# A minibinder for an Rrf2 family transcriptional regulator

The target, an Rrf2 family transcriptional regulator from Lactobacillaceae: MQLTRAFEQATCIIVLLATQDPEHTISSEVIHHRLGGSQTYLRKIIRKLVVAGLVKSVSGNSGGFTLARPASEVSIYDVVLATEGQIKSYPDTGKLDTVFNDFQPVAKQGTLIINAAFHKADMLWANELKKQTVSGLIIETMGHPDIPVIDWNQSAEQRELLIQKIIKNLK

The starting binder, 78 residues long: SLDELFEGEFVDTPAGRFFERLVDRRFDERFGSDMYGDSDDEEERRRRYREMDDVWDEMEDLYEDFLENPDLLDRLAQ

Modelled complex:
């Protein structure tokens, strides 16, 4: 089972927002510049994140996007659910019922049993990702107890100076 | 479907990139610079998202028309 490109792009958006200076939104243009691809497809991903309560949009001259909740309260599963919906790994098209139609009471029971087995596996998978927060993944990646604070709206030169300061403070 | 276009390899062809630009232009024409609005205004957000669904459905119908006339899409993409 493989998650879609929408999930990967959504994860990138969430990480950008999680590391953004909380006093500033990130514009859609800045997000799109980093992701590439279609602005229309980006709009669909952002919509999913807004509907899921993970991202807020703000209109106006200083408008853009922010996290709707602290990064410590956003799990990786929240992002999966927002972009993929509930995962159902067993592809039940009725094939078992068709192949074994002369065994109908048994065939139906077998279908229920195999669906239940995969549902349990799906729940274990989901429960593991619910334990992993966006802030936890960033902190583990950086090797530091605090999430770096960046302004992604700034120029690459201005960000480089800030990044160098952050790296110096980590030592 | 149109979702499959943006998730597949078609978007990497000249015809696919041309259609992607058509979709982006249509959304810009309809919604302009206030594309996303203020998400805390739930009634306006729901209305805006319904309007986005309408534009998406319009573009999906257009995409299906191009699939029925593939020479047209190729000529426009040149």
């Amino acid at each position: 089972m493989q998650l879609t490109r929408a999930f990967e792009q959504a994860t990138c958006i969430i990480v950008l927002l999680a590391t953004q200076d909380p006093e500033h939104t990130i514009s859609s243009e800045v997000i799109h510049h980093r992701l590439g691809g279609s602005q229309t497809y980006l709009r669909k991903i952002i919509r999913k994140l807004v509907v899921a309560g993970l991202v807020k949009s703000v209109s106006g001259n200083s408008g853009g996007f922010t996290l709707a909740r602290p990064a410590s309260e956003v799990s990786i599963y929240d992002v999966v659910l927002a972009t993929e919906g509930q995962i159902k790994s067993y592809p039940d098209t009725g094939k078992l019922d068709t192949v074994f139609n002369d065994f109908q009471p048994v065939a139906k029971q077998g279908t229920l049993i195999i669906n239940a087995a995969f549902h349990k596996a799906d729940m274990l998978w989901a429960n593991e990702l619910k334990k992993q927060t966006v802030s936890g993944l960033i902190i583990e990646t950086m090797g530091h107890p605090d999430i770096p604070v960046i302004d992604w709206n700034q120029s690459a030169e201005q960000r480089e100076l800030l990044i160098q300061k952050i790296i110096k403070n980590l030592k | 479907s149109l979702d499959e276009l943006f998730e597949g390899e078609f978007v990497d062809t000249p015809a696919g990139r041309f259609f992607e630009r058509l979709v982006d232009r249509r959304f810009d024409e309809r919604f302009g610079s206030d594309m996303y609005g203020d998400s805390d205004d739930e009634e306006e957000r729901r209305r805006r998202y319904r309007e986005m669904d309408d534009v998406w459905d319009e573009m999906e119908d257009l995409y299906e028309d191009f699939l029925e006339n593939p020479d047209l899409l190729d000529r426009l993409a040149q």

The site centres on the target's helix from Gln39 to Val51, which displays Thr40, Tyr41 and the basic Arg43, Lys44, Arg47 and Lys48. Nearby lie the target's Arg5, Ser38, Ser57 and Phe65. The binder meets this surface with three helices and a central loop.

All structures and binding effects here are model predictions, and experiments might show something different. Each step mutates the best design so far, called the parent sequence, and is compared with it.

## The central loop and second helix

Is S39P harmful or helpful to the complex with the target?

Harmful, the model predicts. In the binder's loop, Ser39 hydrogen-bonds to the target's strand at Ser57 through both backbone and side chain. Proline has neither a backbone NH nor a hydroxyl, which may explain why no reliable pose emerges from this parent sequence. The mutation is dropped.

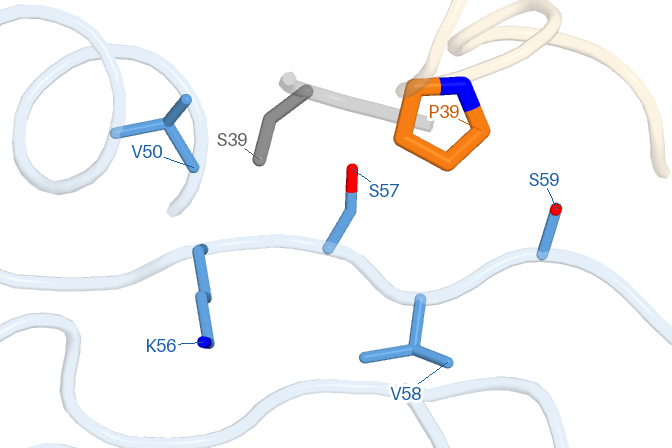
S39P beside target Val50 and Lys56 to Ser59, with the old side chain gray, the new one orange and target residues blue. Throughout, dashed lines are the polar contacts of just the one model drawn; the text counts only contacts that most of the models share.

Does binding survive F27V with M35R intact?

No, predicted binding weakens sharply, and the pair is dropped. The binder's Phe27, in the second helix, rests on target Thr40 and Arg43, and its loop residue Met35 also lies against Arg43. Valine has less reach, and arginine brings like charges together. Either could explain why the model cannot settle on a complex.

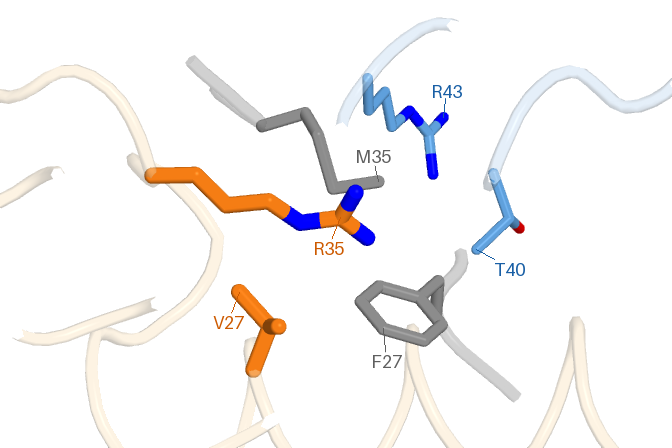
F27V and M35R with target Thr40 and Arg43.

Should V23Q, D28L and M35S together be considered a gain-of-binding variant?

No, it is predicted to lose much of its binding. The binder's Val23 touches target Thr40 and its Met35 covers target Arg43, while its Asp28 has no steady partner. Two nonpolar contact residues turn polar, and an acid near a basic surface disappears. The variant cannot be placed reliably, blame cannot be divided, and all three are dropped.

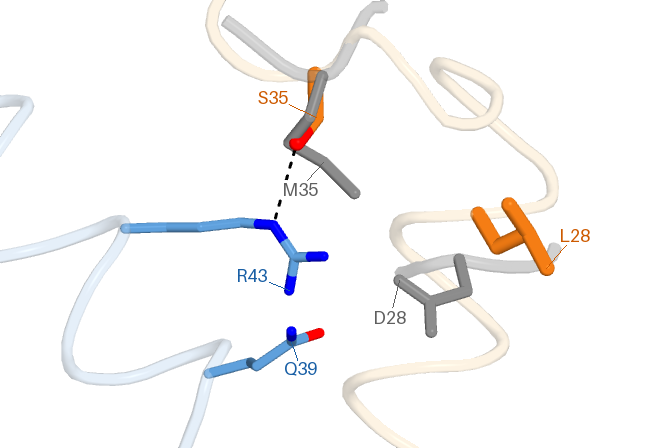
M35S and D28L near target Gln39 and Arg43.

Can I order D34P without worrying about losing binding?

No, predicted binding drops. The binder's Asp34 has no lasting target contact here, so contacts do not explain the uncertain pose that follows. Proline may restrict the loop's shape, or the negative charge may be missed. Asp34 stays.

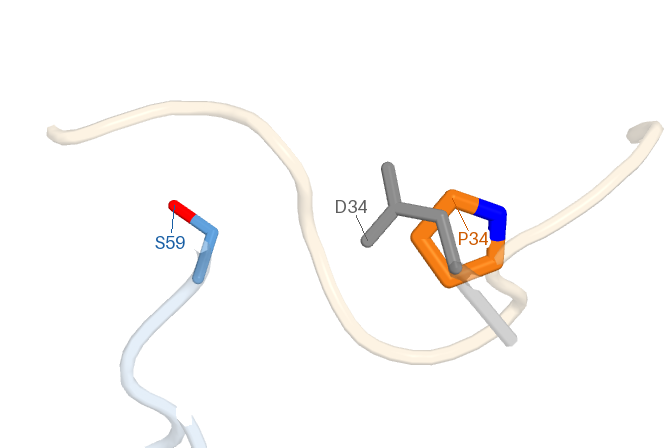
D34P near target Ser59.

Does the E20K and D34N variant lose affinity for the target?

Yes, the predicted loss is large, and the binder's placement becomes doubtful. Its Glu20, in the second helix, hydrogen-bonds to the backbone of target Ser38, a bond that lysine cannot accept. Both mutations also make the binder less negative, which probably suits this basic site poorly. Neither is kept.

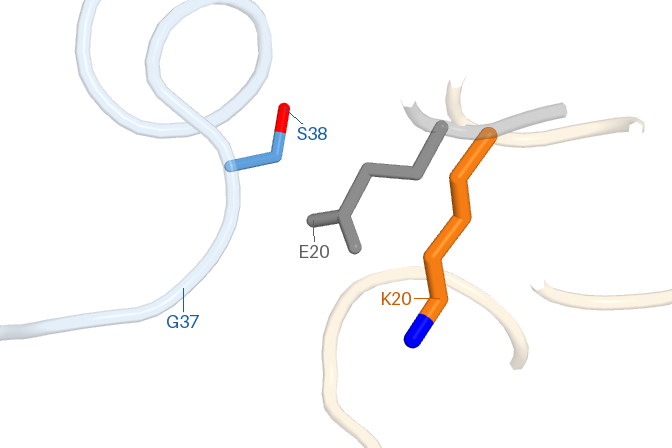
E20K beside target Gly37 and Ser38.

## The third helix and the loop leading into it

Are D41S, Y49S and M52L together harmful or helpful to the complex?

Helpful, by prediction, and this variant becomes the parent sequence. In the binder's third helix, Met52 only grazes target Arg47, whereas Leu52 nestles against target Lys44, Arg47 and Lys48. The hydrocarbon stems of these basic residues plausibly suit a leucine. Binder Tyr49 gives up its hold on target Arg47 and Val51, with Ser49 just brushing Val51. Binder position 41 has no steady contact before or after.

The pose also shifts. Among other changes, binder Asp3 gains a hydrogen bond to target Tyr41, and binder Asp53 loses its salt bridge to target Arg47. No single mutation can claim the gain.

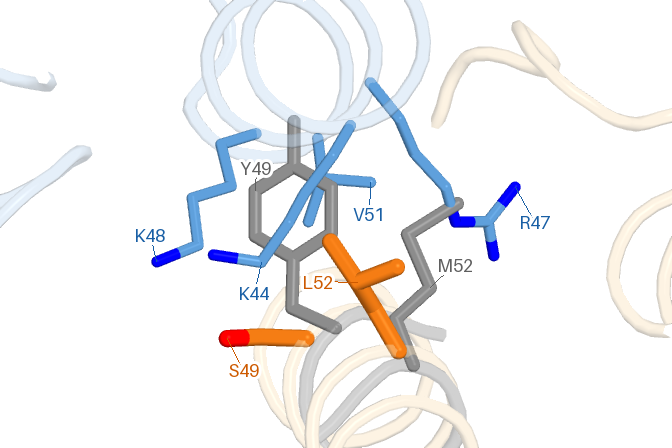
M52L and Y49S with target Lys44, Arg47, Lys48 and Val51, the old binder laid onto the new pose.

Does binding survive D28W, R45Y and R48H intact?

No, it is predicted to weaken greatly, with no dependable pose. In the shifted parent sequence, Asp28 forms a salt bridge with target Arg43, which tryptophan cannot preserve. Binder Arg48 leans on target Val51 and binder Arg45 skims it, and rings may fit there less well than flexible chains. Any of the three could be responsible, and all are dropped.

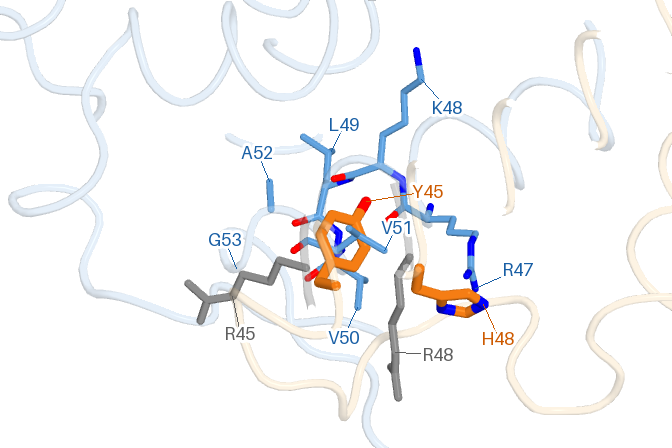
R45Y and R48H by target Arg47 to Gly53, the variant laid onto the earlier pose.

Should S39P with D71E be considered a gain-of-binding variant?

Yes, it gains predicted binding, and both mutations join the parent sequence. Binder Ser39 is no longer bonded to target Ser57, so proline has no such bonds to break, and its ring now sits against target Val51. Binder position 71, in the fourth helix, makes no steady contact as either acid. Proline is the likelier contributor, though it is not tested alone in this background. The contrast with the first step suggests that a mutation's value depends on the pose it enters.

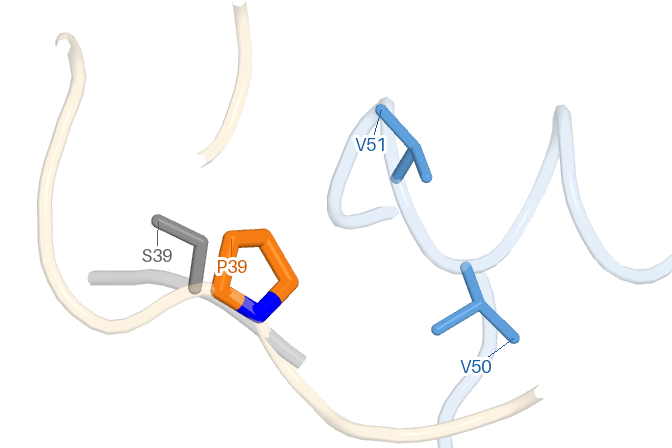
S39P with target Val50 and Val51.

Can I order L52A without worrying about losing binding?

No, binding is expected to drop steeply. Alanine is too short to fill the space that binder Leu52 occupies among target Lys44, Arg47 and Lys48, and the model finds no convincing complex. This single mutation points to a need for nonpolar bulk here. Leu52 stays.

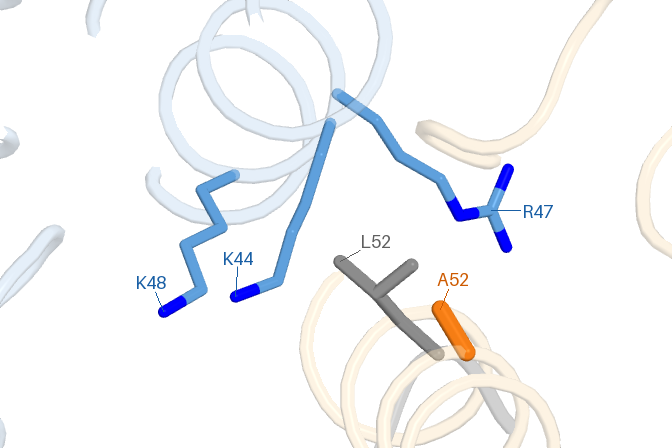
L52A with target Lys44, Arg47 and Lys48, the variant laid onto the earlier pose.

Does the Y36F and R45N variant lose affinity for the target?

Yes, much predicted affinity is lost, so neither is kept. Like Tyr36, the binder's Phe36 contacts target Ile46, Arg47 and Phe65, but it trades Val50 for Arg43. Binder Arg45 lies across target Val51 and Ala52, while the shorter Asn45 hardly reaches Val51. Binder Pro39 also leaves target Val51, and binder Glu51 loses its salt bridge to target Arg47. This end of the interface seems to loosen, through either mutation or both.

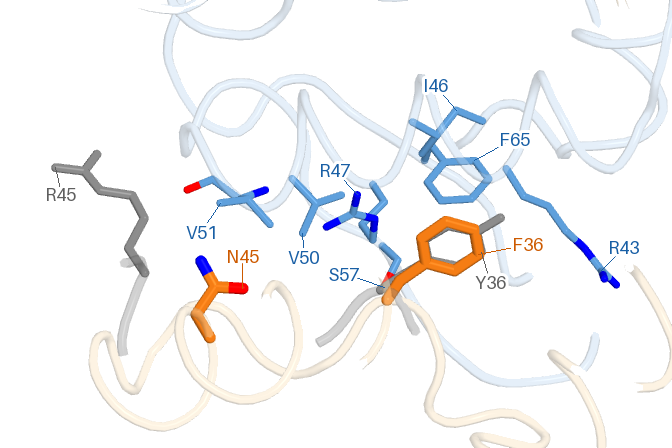
Y36F and R45N with target Arg43, Ile46, Arg47, Val50, Val51, Ser57 and Phe65.

Is E51I harmful or helpful to the complex?

Very harmful, according to the model, which gives no trustworthy pose. Glu51, in the binder's third helix, pairs with the charge of target Arg47. Isoleucine cannot, so the lost salt bridge is the likely cause. Glu51 stays.

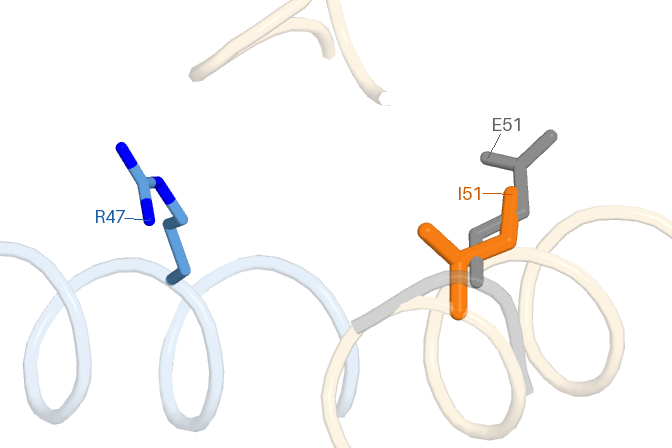
E51I with target Arg47.

Does binding survive R45L intact?

No, the model predicts a severe weakening and cannot place the binder with confidence. Leucine might seem a match for target Val51 and Ala52, but it lacks the length and charge of binder Arg45. Either property may matter, since tyrosine and asparagine here also appear in much poorer variants. Arg45 stays.

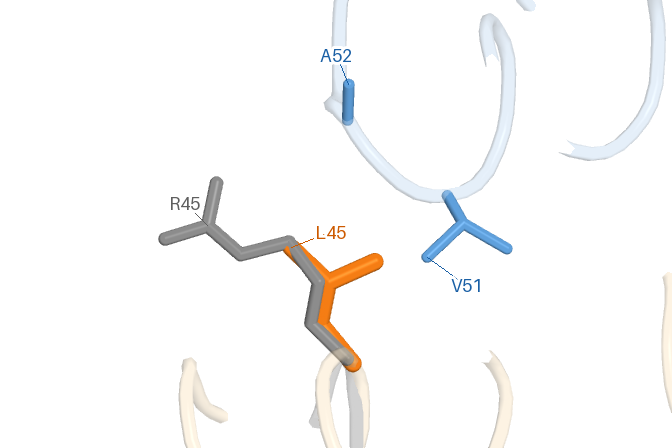
R45L with target Val51 and Ala52, the variant laid onto the earlier pose.

## The central loop and first helix

Should D34Q with M35H be considered a gain-of-binding variant?

No, predicted binding falls heavily, and the pair is dropped. The backbones of binder Asp34 and Met35 now hydrogen-bond to target Arg47, and Met35 lies along target Arg43 and Arg47. The variant has no well-defined pose. Histidine may fit between the arginines less well than pliable methionine, and glutamine removes a complementary charge.

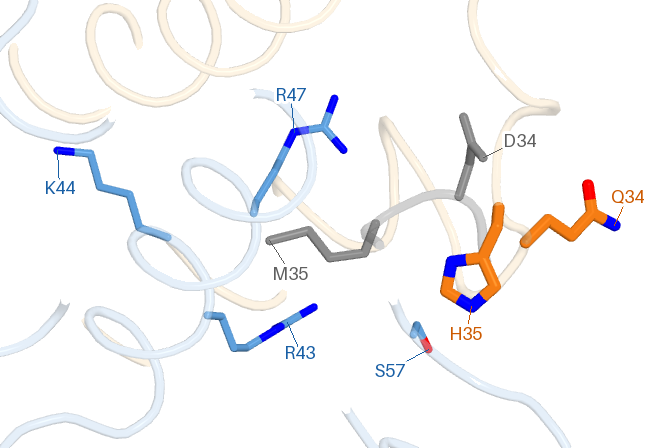
M35H and D34Q with target Arg43, Lys44, Arg47 and Ser57, the variant laid onto the earlier pose.

Can I order D38A without worrying about losing binding?

Yes, binding is predicted to improve, and Ala38 enters the parent sequence. In the binder's loop, Asp38 only skirts target Val50 and Val55 to Ser57, and Ala38 keeps just a light touch on Val50. Elsewhere, binder Glu20 comes to rest on target Thr40. The contacts explain little, but removing an unpaired charge beside nonpolar residues may help.

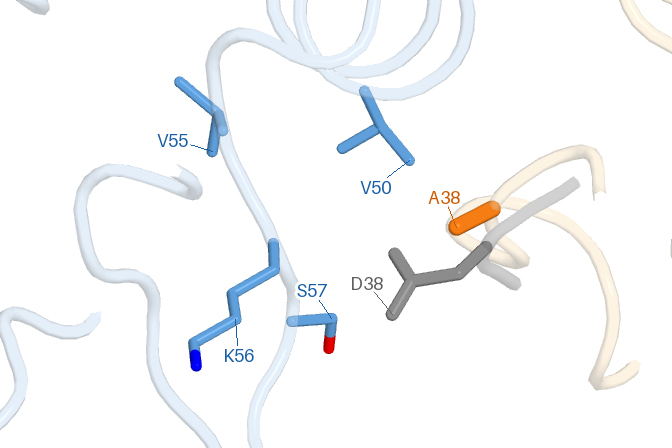
D38A with target Val50, Val55, Lys56 and Ser57.

Does the L5F variant lose affinity for the target?

No, predicted affinity is about the same. Position 5, in the binder's first helix, has no steady target contact as leucine or phenylalanine. Binder Phe6 picks up target Ser38 and binder Phe27 picks up target Thr40, without a clear benefit. Leu5 stays.

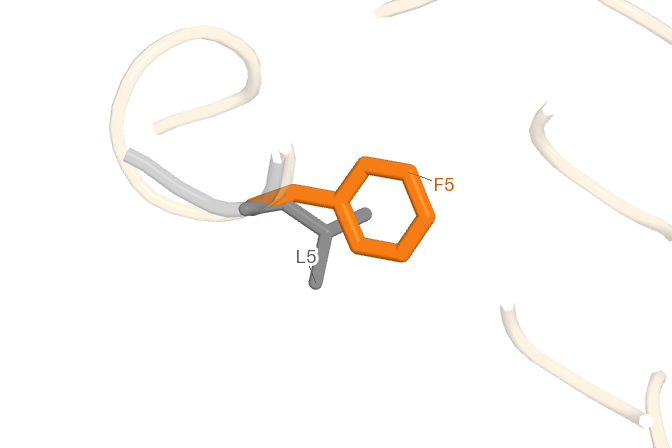
L5F, with no target residue close enough to be drawn.

## What the target wants from a binder

The best design carries D38A, S39P, D41S, Y49S, M52L and D71E. It is predicted to bind far better than the start, with a confidently modelled interface.

Its sequence: SLDELFEGEFVDTPAGRFFERLVDRRFDERFGSDMYGAPDSEEERRRRSRELDDVWDEMEDLYEDFLENPELLDRLAQ

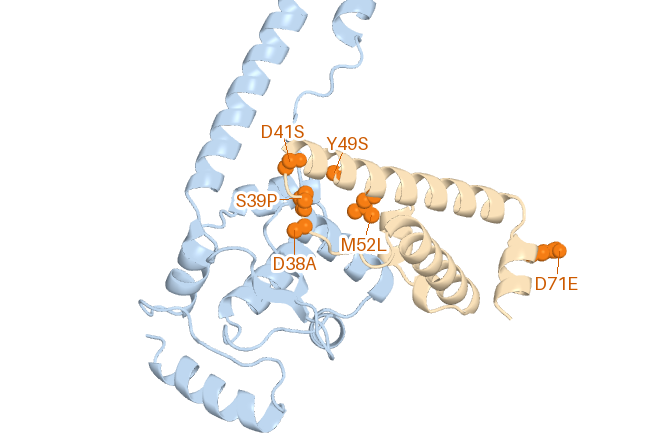
The whole final complex, target pale blue and binder pale orange, with side chains that differ from the start as orange spheres.

The predictions favor acids placed to meet the target's basic residues: binder Asp3 with Lys44, Asp24 and Asp28 with Arg43, and Glu51 with Arg47. They also favor nonpolar side chains along the stems of those target residues, supplied by binder Phe27, Phe31, Met35, Leu52 and Trp56. Single mutations support Glu51 and Leu52 most directly.

At one end, binder Phe6, Glu20 and Val23 cover target Thr40, and Glu20 hydrogen-bonds to target Ser38. At the other, the aromatic ring of binder Tyr36 lies on target Ile46, Val50 and Phe65, while binder Pro39, Arg45 and Arg48 gather around target Val51. A small uncharged residue is favored at binder position 38, and proline at 39 appears to suit only the shifted pose.

The predictions argue against shrinking Leu52, removing the charge of Glu51 or replacing Arg45. Changes to Asp34 and Met35 also fare poorly, though mostly tested in combination. Negative charge seems most useful where it has a partner on the target, and extra bulk away from the interface brings no predicted gain.